A phenylalanine, the only aromatic residue at the site, sits on a helix of the target among charged side chains, near a nonpolar patch and an extended loop. The target is a Sua5 YciO YrdC YwlC family protein from Campylobacter, possibly just one domain of it, and the binder is a 77-residue minibinder.

Target sequence: MIILVQTDTTAGFASKDLKEINEAKNRPVNTPCLITLSKFSVLKDFVRVPAKFKNFARRTKKTTIIYPNKKSFRVVQNGEYAKFLDEIKWCYSSSANDHKKGFDLEFAKNRADVIADDKFFEAKPSRIVKISKTNMKIIRK

Starting binder: QPVRNVNFQVKDDPNNPVLQEARREIEEVNKISDPRAKYRAFDRVMAYYGPKSPEQRRADEAADARGTGPKARAAAQ

Folding the sequences together gives this model.
Amino acid sequence: MIILVQTDTTAGFASKDLKEINEAKNRPVNTPCLITLSKFSVLKDFVRVPAKFKNFARRTKKTTIIYPNKKSFRVVQNGEYAKFLDEIKWCYSSSANDHKKGFDLEFAKNRADVIADDKFFEAKPSRIVKISKTNMKIIRK
Amino acid sequence: QPVRNVNFQVKDDPNNPVLQEARREIEEVNKISDPRAKYRAFDRVMAYYGPKSPEQRRADEAADARGTGPKARAAAQ
């Protein structure tokens, strides 16, 4: 099932199935997709965090990290989306818009199976960094 | 800040019987007053009706009929 939910950044499609997210966004079914979660302990089930950046990964706020395996994660620590993630543990998350287009509520509602919020807004996008075992590169400030 | 207490709205799609069954169960989830318990119940319904093989679906349904399946385990948590 595809969920329309307000994330920490924008209205988003959320699902535990990567194919569902990509189909909702009209993009190739294996397109990599951000995983959001609220707890560092859950992050460790998905990825080995490089030792050099363990404290950064645990403590950073509003940051999407691309790990050495090329997968992207964001630990959402606060707010209503964090409380949602506390209970569902994790999901694939993408902005609730058609590929390369702006947000349209009617499009988002048409693609979602479930609507999990009653109001939607845009907030500041997350910082994006890419890490290896030894280096960090800022992708988006 | 307070946890929001929203009601989940499931698409009414008569041509999707899995979604329609999930919709009926989400109506019961929406009656839960504690927002965190509501999210946990929602997650259980989504997991039960989410993508799975026909064999896994039949196995889950058979186990639920015996009181040992995902619904029974989720209700006990």
């Amino acid at each position: 099932m595809i969920i329309l939910v307000q994330t920490d950044t924008t209205a988003g499609f959320a699902s535990k199935d990567l194919k569902e997210i990509n189909e909702a966004k009209n993009r190739p079914v294996n397109t990599p997709c951000l995983i959001t979660l609220s707890k560092f302990s859950v992050l460790k089930d998905f990825v080995r965090v490089p030792a050099k950046f363990k404290n950064f990964a645990r403590r950073t706020k509003k940051t999407t990290i691309i790990y050495p395996n090329k997968k992207s994660f964001r630990v959402v620590q606060n707010g209503e989306y964090a409380k949602f993630l506390d209970e569902i543990k994790w999901c694939y998350s993408s902005s609730a818009n058609d590929h390369k287009k702006g947000f349209d509520l009617e499009f988002a509602k048409n693609r979602a199976d479930v609507i999990a919020d009653d109001k939607f807004f845009e907030a500041k996008p997350s910082r994006i960094v890419k890490i290896s075992k030894t280096n960090m590169k800022i992708i988006r400030k | 800040q307070p946890v929001r207490n929203v009601n989940f709205q499931v698409k009414d799609d008569p041509n999707n019987p899995v979604l329609q069954e999930a919709r009926r169960e989400i109506e019961e989830v929406n009656k839960i007053s504690d927002p965190r318990a509501k999210y946990r119940a929602f997650d259980r319904v989504m997991a039960y009706y989410g993508p799975k093989s026909p064999e896994q679906r039949r196995a889950d349904e058979a186990a639920d009929a015996r009181g040992t399946g995902p619904k029974a385990r989720a209700a006990a948590q």

All structures are computed, and each mutation's effect on binding is judged from a modelled interface rather than measured.

That phenylalanine is the target's F84. At the start, the binder's second helix lays Y39 against it and F42 against the target's I3, F84 and V114. The binder's N-terminal loop runs beside the target's loop, with binder Q9 and K11 forming backbone hydrogen bonds to target I115 and D113. Each round mutates the parent, meaning the best design up to that point, and is compared with it.

## Round 1: positions 19 and 22

L19->F + A22->E gives a far poorer predicted binder. In the parent, both first-helix residues rest against the target's M1, and L19 also meets its D113. Extra bulk and an acid near that aspartate may fit badly, but the variant cannot be placed reliably, so the cause is uncertain.

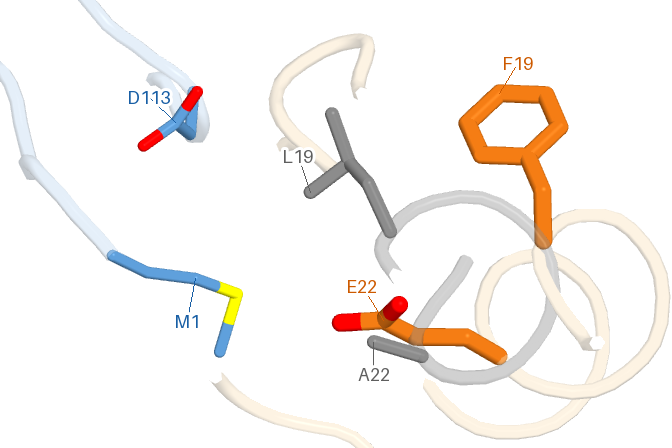
L19->F + A22->E laid onto the parent's pose near target M1 and D113, with old side chains gray, new ones orange and target residues blue. Here and below, any dashes link polar atoms that lie close in one sampled model; a bond that most other predictions lack is treated as absent in the text.

## Round 2: positions 10 and 11

With V10->I + K11->P, the design is a much poorer predicted binder. The binder's V10 had leaned on target V114, while K11 hydrogen-bonded to the backbone of target N110 and D113. The variant sits differently, and neither new residue keeps a stable contact. Proline has no backbone NH to donate, which plausibly breaks the pairing between the loops.

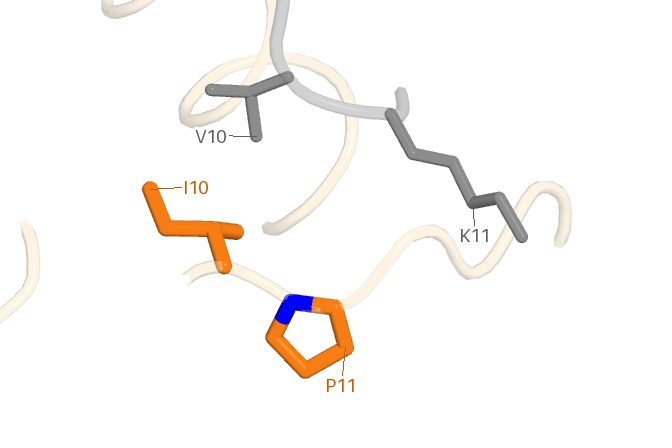
V10->I + K11->P, with the parent laid onto the new pose and no target residue near enough to draw.

## Round 3: positions 43 and 51

D43->V + P51->Y makes a poorer predicted binder. On the second helix, tyrosine reaches target I3, K16 and I88 and hydrogen-bonds to the backbone of A14 and S15, where proline had met D17 and E20. However, valine gives up the salt bridge from binder D43 to target K16, and binder R36 loses its bridges too. Those losses may outweigh the ring's new contacts.

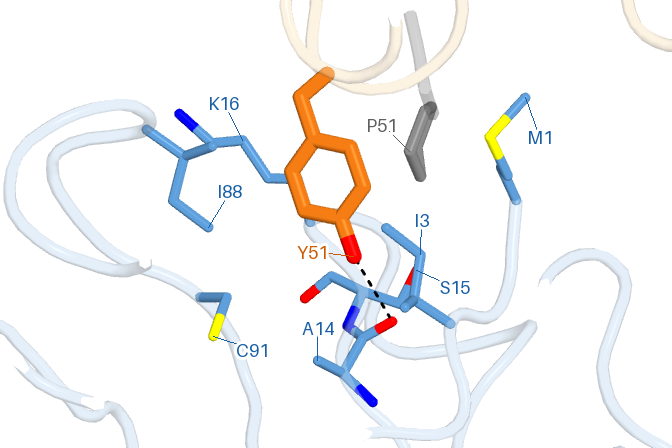
P51->Y among target I3, A14, S15, K16 and I88, with the parent laid onto the new pose.

## Round 4: positions 3 and 51

V3->D + P51->N is about as good a predicted binder as the parent. The loop aspartate adds a salt bridge to target K83, and the asparagine hydrogen-bonds to target D17. Meanwhile binder D43 loses its bridge to target K16, so the polar gains and losses may cancel.

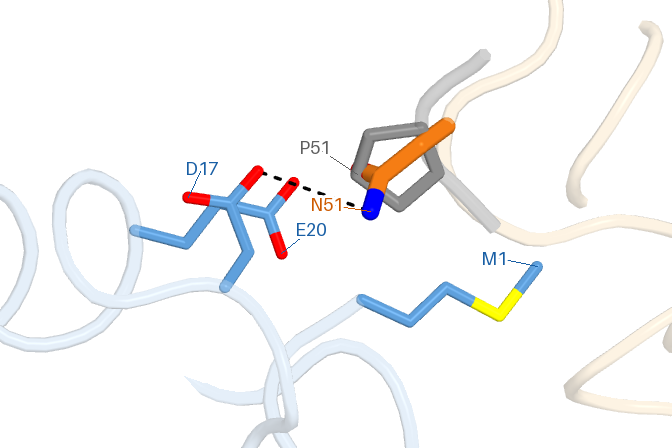
P51->N beside target M1, D17 and E20.

## Round 5: positions 1 and 46

A poorer predicted binder comes from Q1->L + M46->I. The terminal glutamine only grazed target K83, and leucine finds no lasting partner. In the second helix, methionine touched target M1 and I3, whereas the shorter, branched isoleucine reaches only M1. Binder V10 also loses target V114, so thinner nonpolar packing is a likely cause.

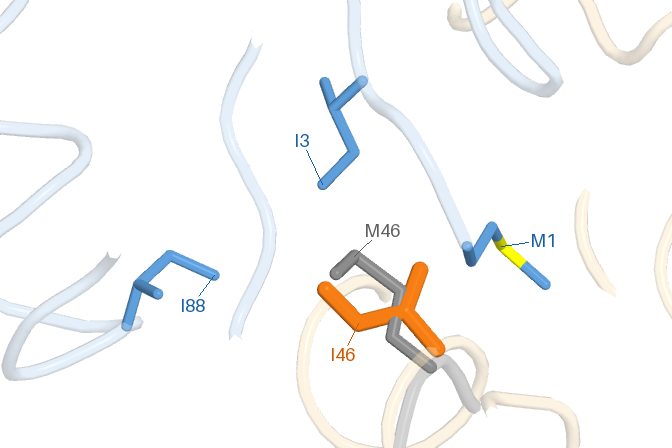
M46->I near target M1, I3 and I88.

## Round 6: positions 4 and 11

R4->K + K11->R leaves a comparable predicted binder. Lysine preserves the binder's contacts with target E80 and D117. Arginine keeps the backbone pairing with target D113, adds a salt bridge to it, and hydrogen-bonds to the backbone of A112 instead of N110. Either basic residue seems to serve at these loop positions.

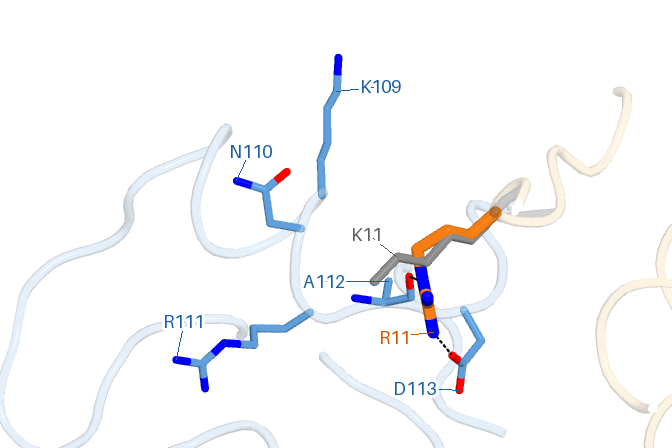
K11->R alongside target N110, A112 and D113.

## Round 7: positions 50 and 51

G50->L + P51->E is a better predicted binder and becomes the parent. Glycine offered the target no side chain, whereas leucine nestles against its M1, I3, K16 and I88. Glutamate replaces proline's contacts with a salt bridge to target K16. The pose shifts, bringing binder D43 onto target F84. Nonpolar cover, charge pairing and the removal of two poor helix formers could all contribute.

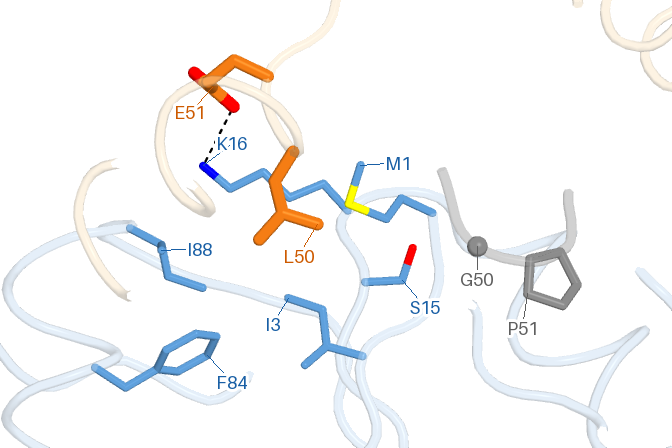
G50->L + P51->E near target M1, I3, K16 and I88, with the parent laid onto the new pose.

## Round 8: positions 64 and 68

After D64->E + T68->G, the design is neither a better nor a poorer predicted binder. Neither old residue held a contact. In a shifted pose, glutamate meets target L18 and forms a salt bridge with K71, while glycine brushes N30 and P32. These contacts lie outside the main site and appear to add little.

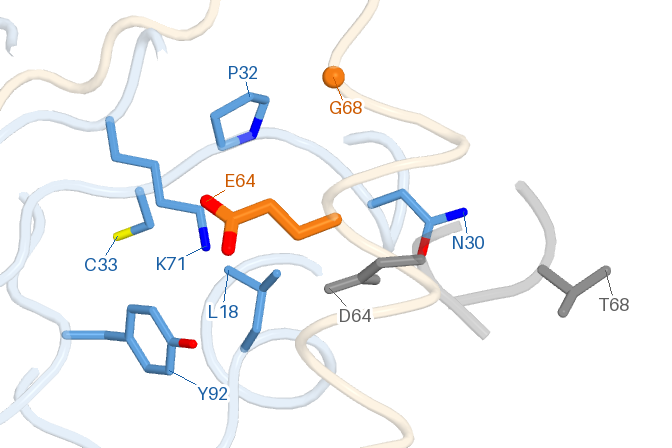
D64->E + T68->G near target L18, N30, P32 and K71, with the parent laid onto the new pose.

## Round 9: positions 8 and 22

F8->W + A22->F yields a far poorer predicted binder. The loop's F8 lay against target A116, and tryptophan spreads further, onto I3, F84, I88 and V114. The first-helix phenylalanine presses on target M1 and V114, where alanine only skimmed M1. As the pose shifts, binder F42 and D43 lose nonpolar partners, suggesting that the larger rings displace the second helix.

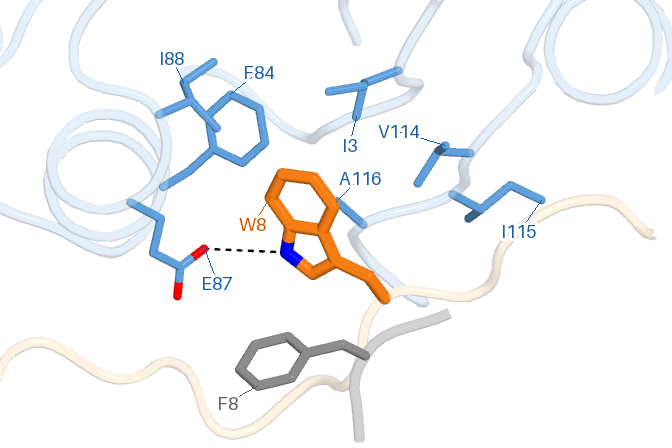
F8->W against target I3, F84, I88, V114 and A116, with the parent laid onto the new pose.

## Round 10: positions 46 and 50

The combination M46->N + L50->W is a much poorer predicted binder. Between them, binder M46 and L50 covered target M1, I3, K16, I88 and V114, but their replacements touch only M1 in a shifted pose. Asparagine is probably too polar for this patch, and tryptophan may be too large, although their effects cannot be separated.

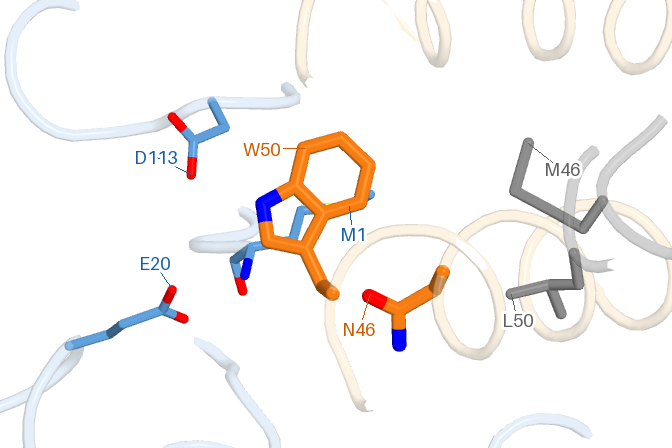
M46->N + L50->W near target M1, E20 and D113, with the parent laid onto the new pose.

## Round 11: positions 6 and 11

V6->L + K11->F produces a poorer predicted binder. The pose moves, and position 6 trades target D117 for M1. Binder K11 had hydrogen-bonded to the backbone of target N110, A112 and D113, while phenylalanine makes no lasting contact. A ring cannot donate lysine's side-chain hydrogen bonds, which may loosen the loop.

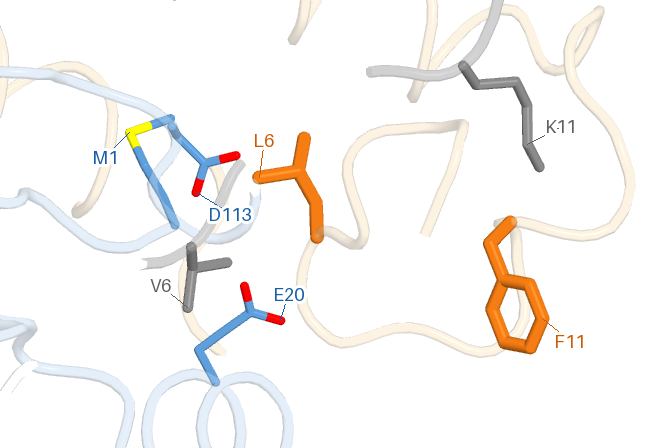
V6->L + K11->F near target M1, E20 and D113, with the parent laid onto the new pose.

## Round 12: positions 39 and 47

Y39->R + A47->R gives a better predicted binder, and both mutations are carried forward. By now the binder's Y39 only grazes target A116 and D117, whereas arginine hydrogen-bonds to the A116 backbone and forms a salt bridge with D117. Binder R47 keeps alanine's contacts with target E87 and I88 and adds a bridge to E87, though close to the positive K89. Both arginines plausibly suit these acidic edges.

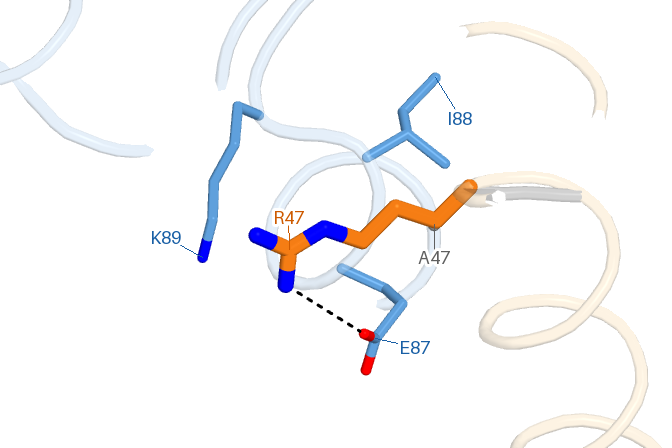
A47->R beside target E87, I88 and K89.

## Round 13: positions 7 and 43

N7->K + D43->Y is an essentially equivalent predicted binder. Loop position 7 has no stable contact either way. Tyrosine retains aspartate's contacts with target F84 and E87, reaches K83 and hydrogen-bonds to E80. Binder R36 takes over the E80 salt bridge from R40, so the change looks like a rearrangement without net gain.

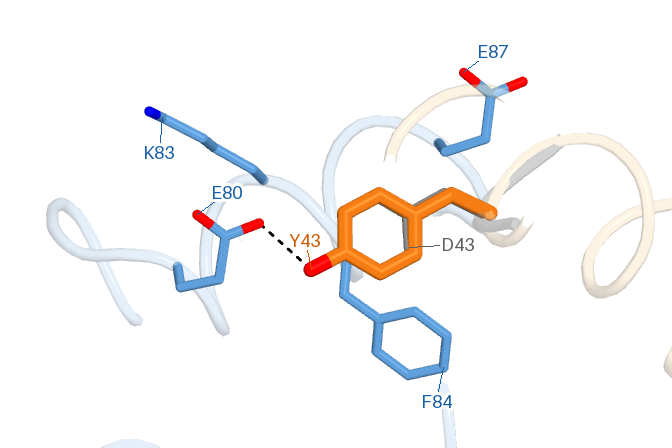
D43->Y against target E80, K83, F84 and E87.

## Round 14: positions 9 and 39

With Q9->V + R39->I, the result is a far poorer predicted binder. Valine keeps the backbone hydrogen bond to target I115 but loses glutamine's packing against it. Isoleucine cannot reproduce the polar bonds to target A116 and D117, and lies against F84 and E87 in a shifted pose. Losing the arginine is a plausible cause, though valine may share the blame.

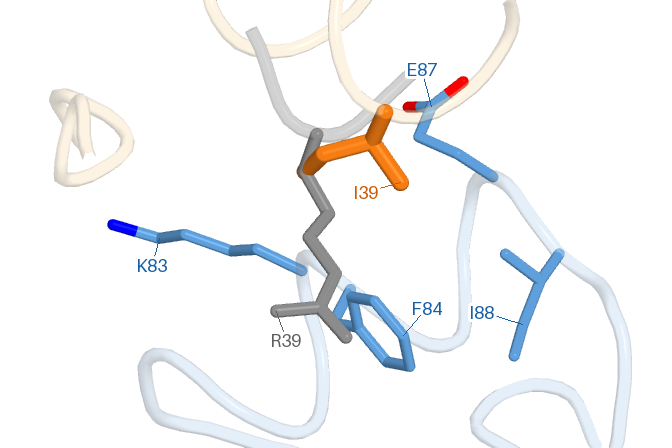
R39->I near target K83, F84, E87 and I88, with the parent laid onto the new pose.

## Round 15: positions 43 and 47

As a predicted binder, D43->Y + R47->A is level with the parent. Tyrosine again hydrogen-bonds to target E80. Alanine still touches target E87 and I88, shedding both the salt bridge and the like-charge approach to K89. Since the tyrosine also made no difference in round 13, binder R47 looks dispensable, pointing to R39 as the likelier source of round 12's gain.

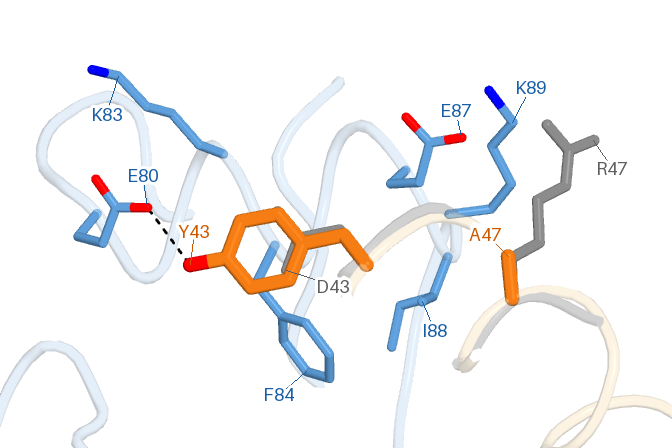
D43->Y + R47->A along target E80, K83, F84, E87, I88 and K89.

## Round 16: positions 47 and 65

R47->K + A65->E makes a similar predicted binder. Lysine lies against target E87 and I88 without arginine's salt bridge, again suggesting that the bridge counts for little. Position 65, further along the second helix, has no stable target contact before or after.

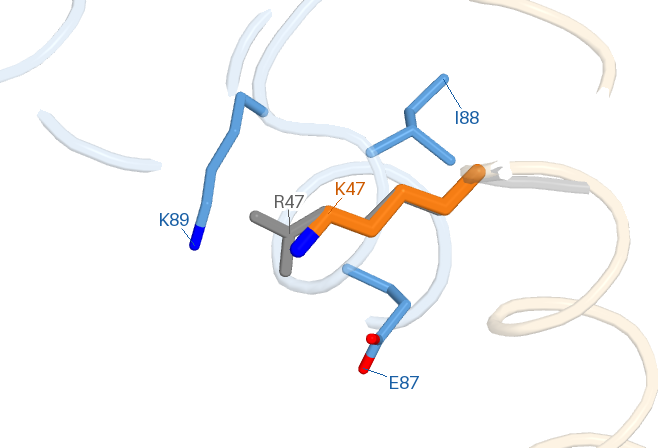
R47->K next to target E87, I88 and K89.

## Round 17: positions 47 and 50

R47->V + L50->V is no better or poorer a predicted binder. Valine at 47 maintains contact with target E87 and I88. At 50 it keeps target K16 and I88 but falls short of I3. A smaller aliphatic side chain apparently suffices here, perhaps because binder M46 still covers that isoleucine.

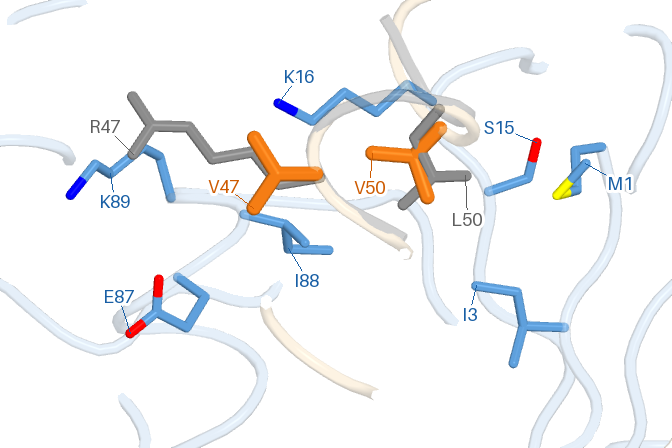
R47->V + L50->V near target I3, K16, E87 and I88.

## Round 18: positions 8 and 44

F8->Q + R44->Y leaves a far poorer predicted binder. In the parent, the loop's F8 rests on target A116 and the second helix's R44 on target E87. The mutations remove a nonpolar contact and a positive charge beside an acid, but without a trustworthy pose neither can be singled out.

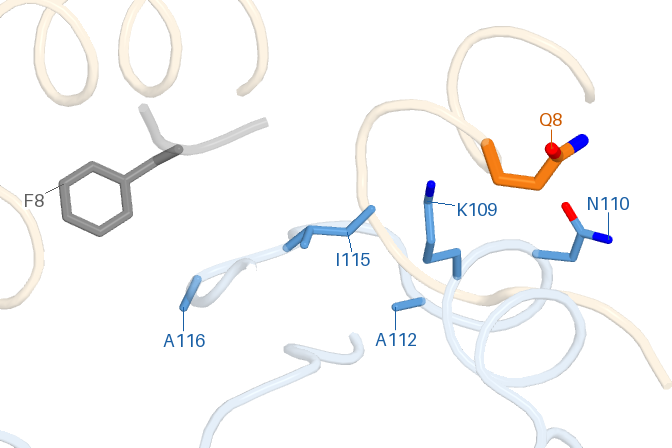
F8->Q laid onto the parent's pose near target N110, A112, I115 and A116.

## What the predictions favor

The best design is the one from round 12, a far better predicted binder than the start, with a confidently modelled interface. It carries Y39->R + A47->R + G50->L + P51->E.

Final binder: QPVRNVNFQVKDDPNNPVLQEARREIEEVNKISDPRAKRRAFDRVMRYYLEKSPEQRRADEAADARGTGPKARAAAQ

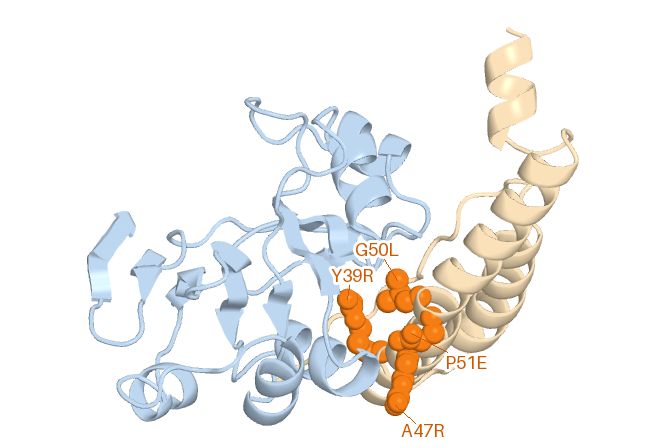
The final complex, with the target pale blue, the binder pale orange and side chains that differ from the start shown as orange spheres.

The predictions favor a binder loop whose backbone pairs with target D113 and I115 through positions 11 and 9. Lysine or arginine suits position 11, and the phenylalanine at 8 is worth keeping against target A116.

On the second helix, they favor nonpolar cover for target I3, I88, V114 and A116, supplied by binder F42, M46 and leucine or valine at 50. Complementary charges flank this patch, with binder R39 facing target D117 and binder E51 facing target K16. Binder position 43, over target F84, accepts aspartate or tyrosine, and position 47 accepts arginine, lysine, alanine or valine.

Because mutations came in pairs, the cautions are inferences. The predictions argue against proline or phenylalanine at binder position 11, tryptophan at 8 or 50, glutamine at 8, isoleucine at 39, shorter residues at 46, and extra bulk at 19 and 22. Added contacts bring no predicted benefit when they cost the loop pairing or the helix's nonpolar fit.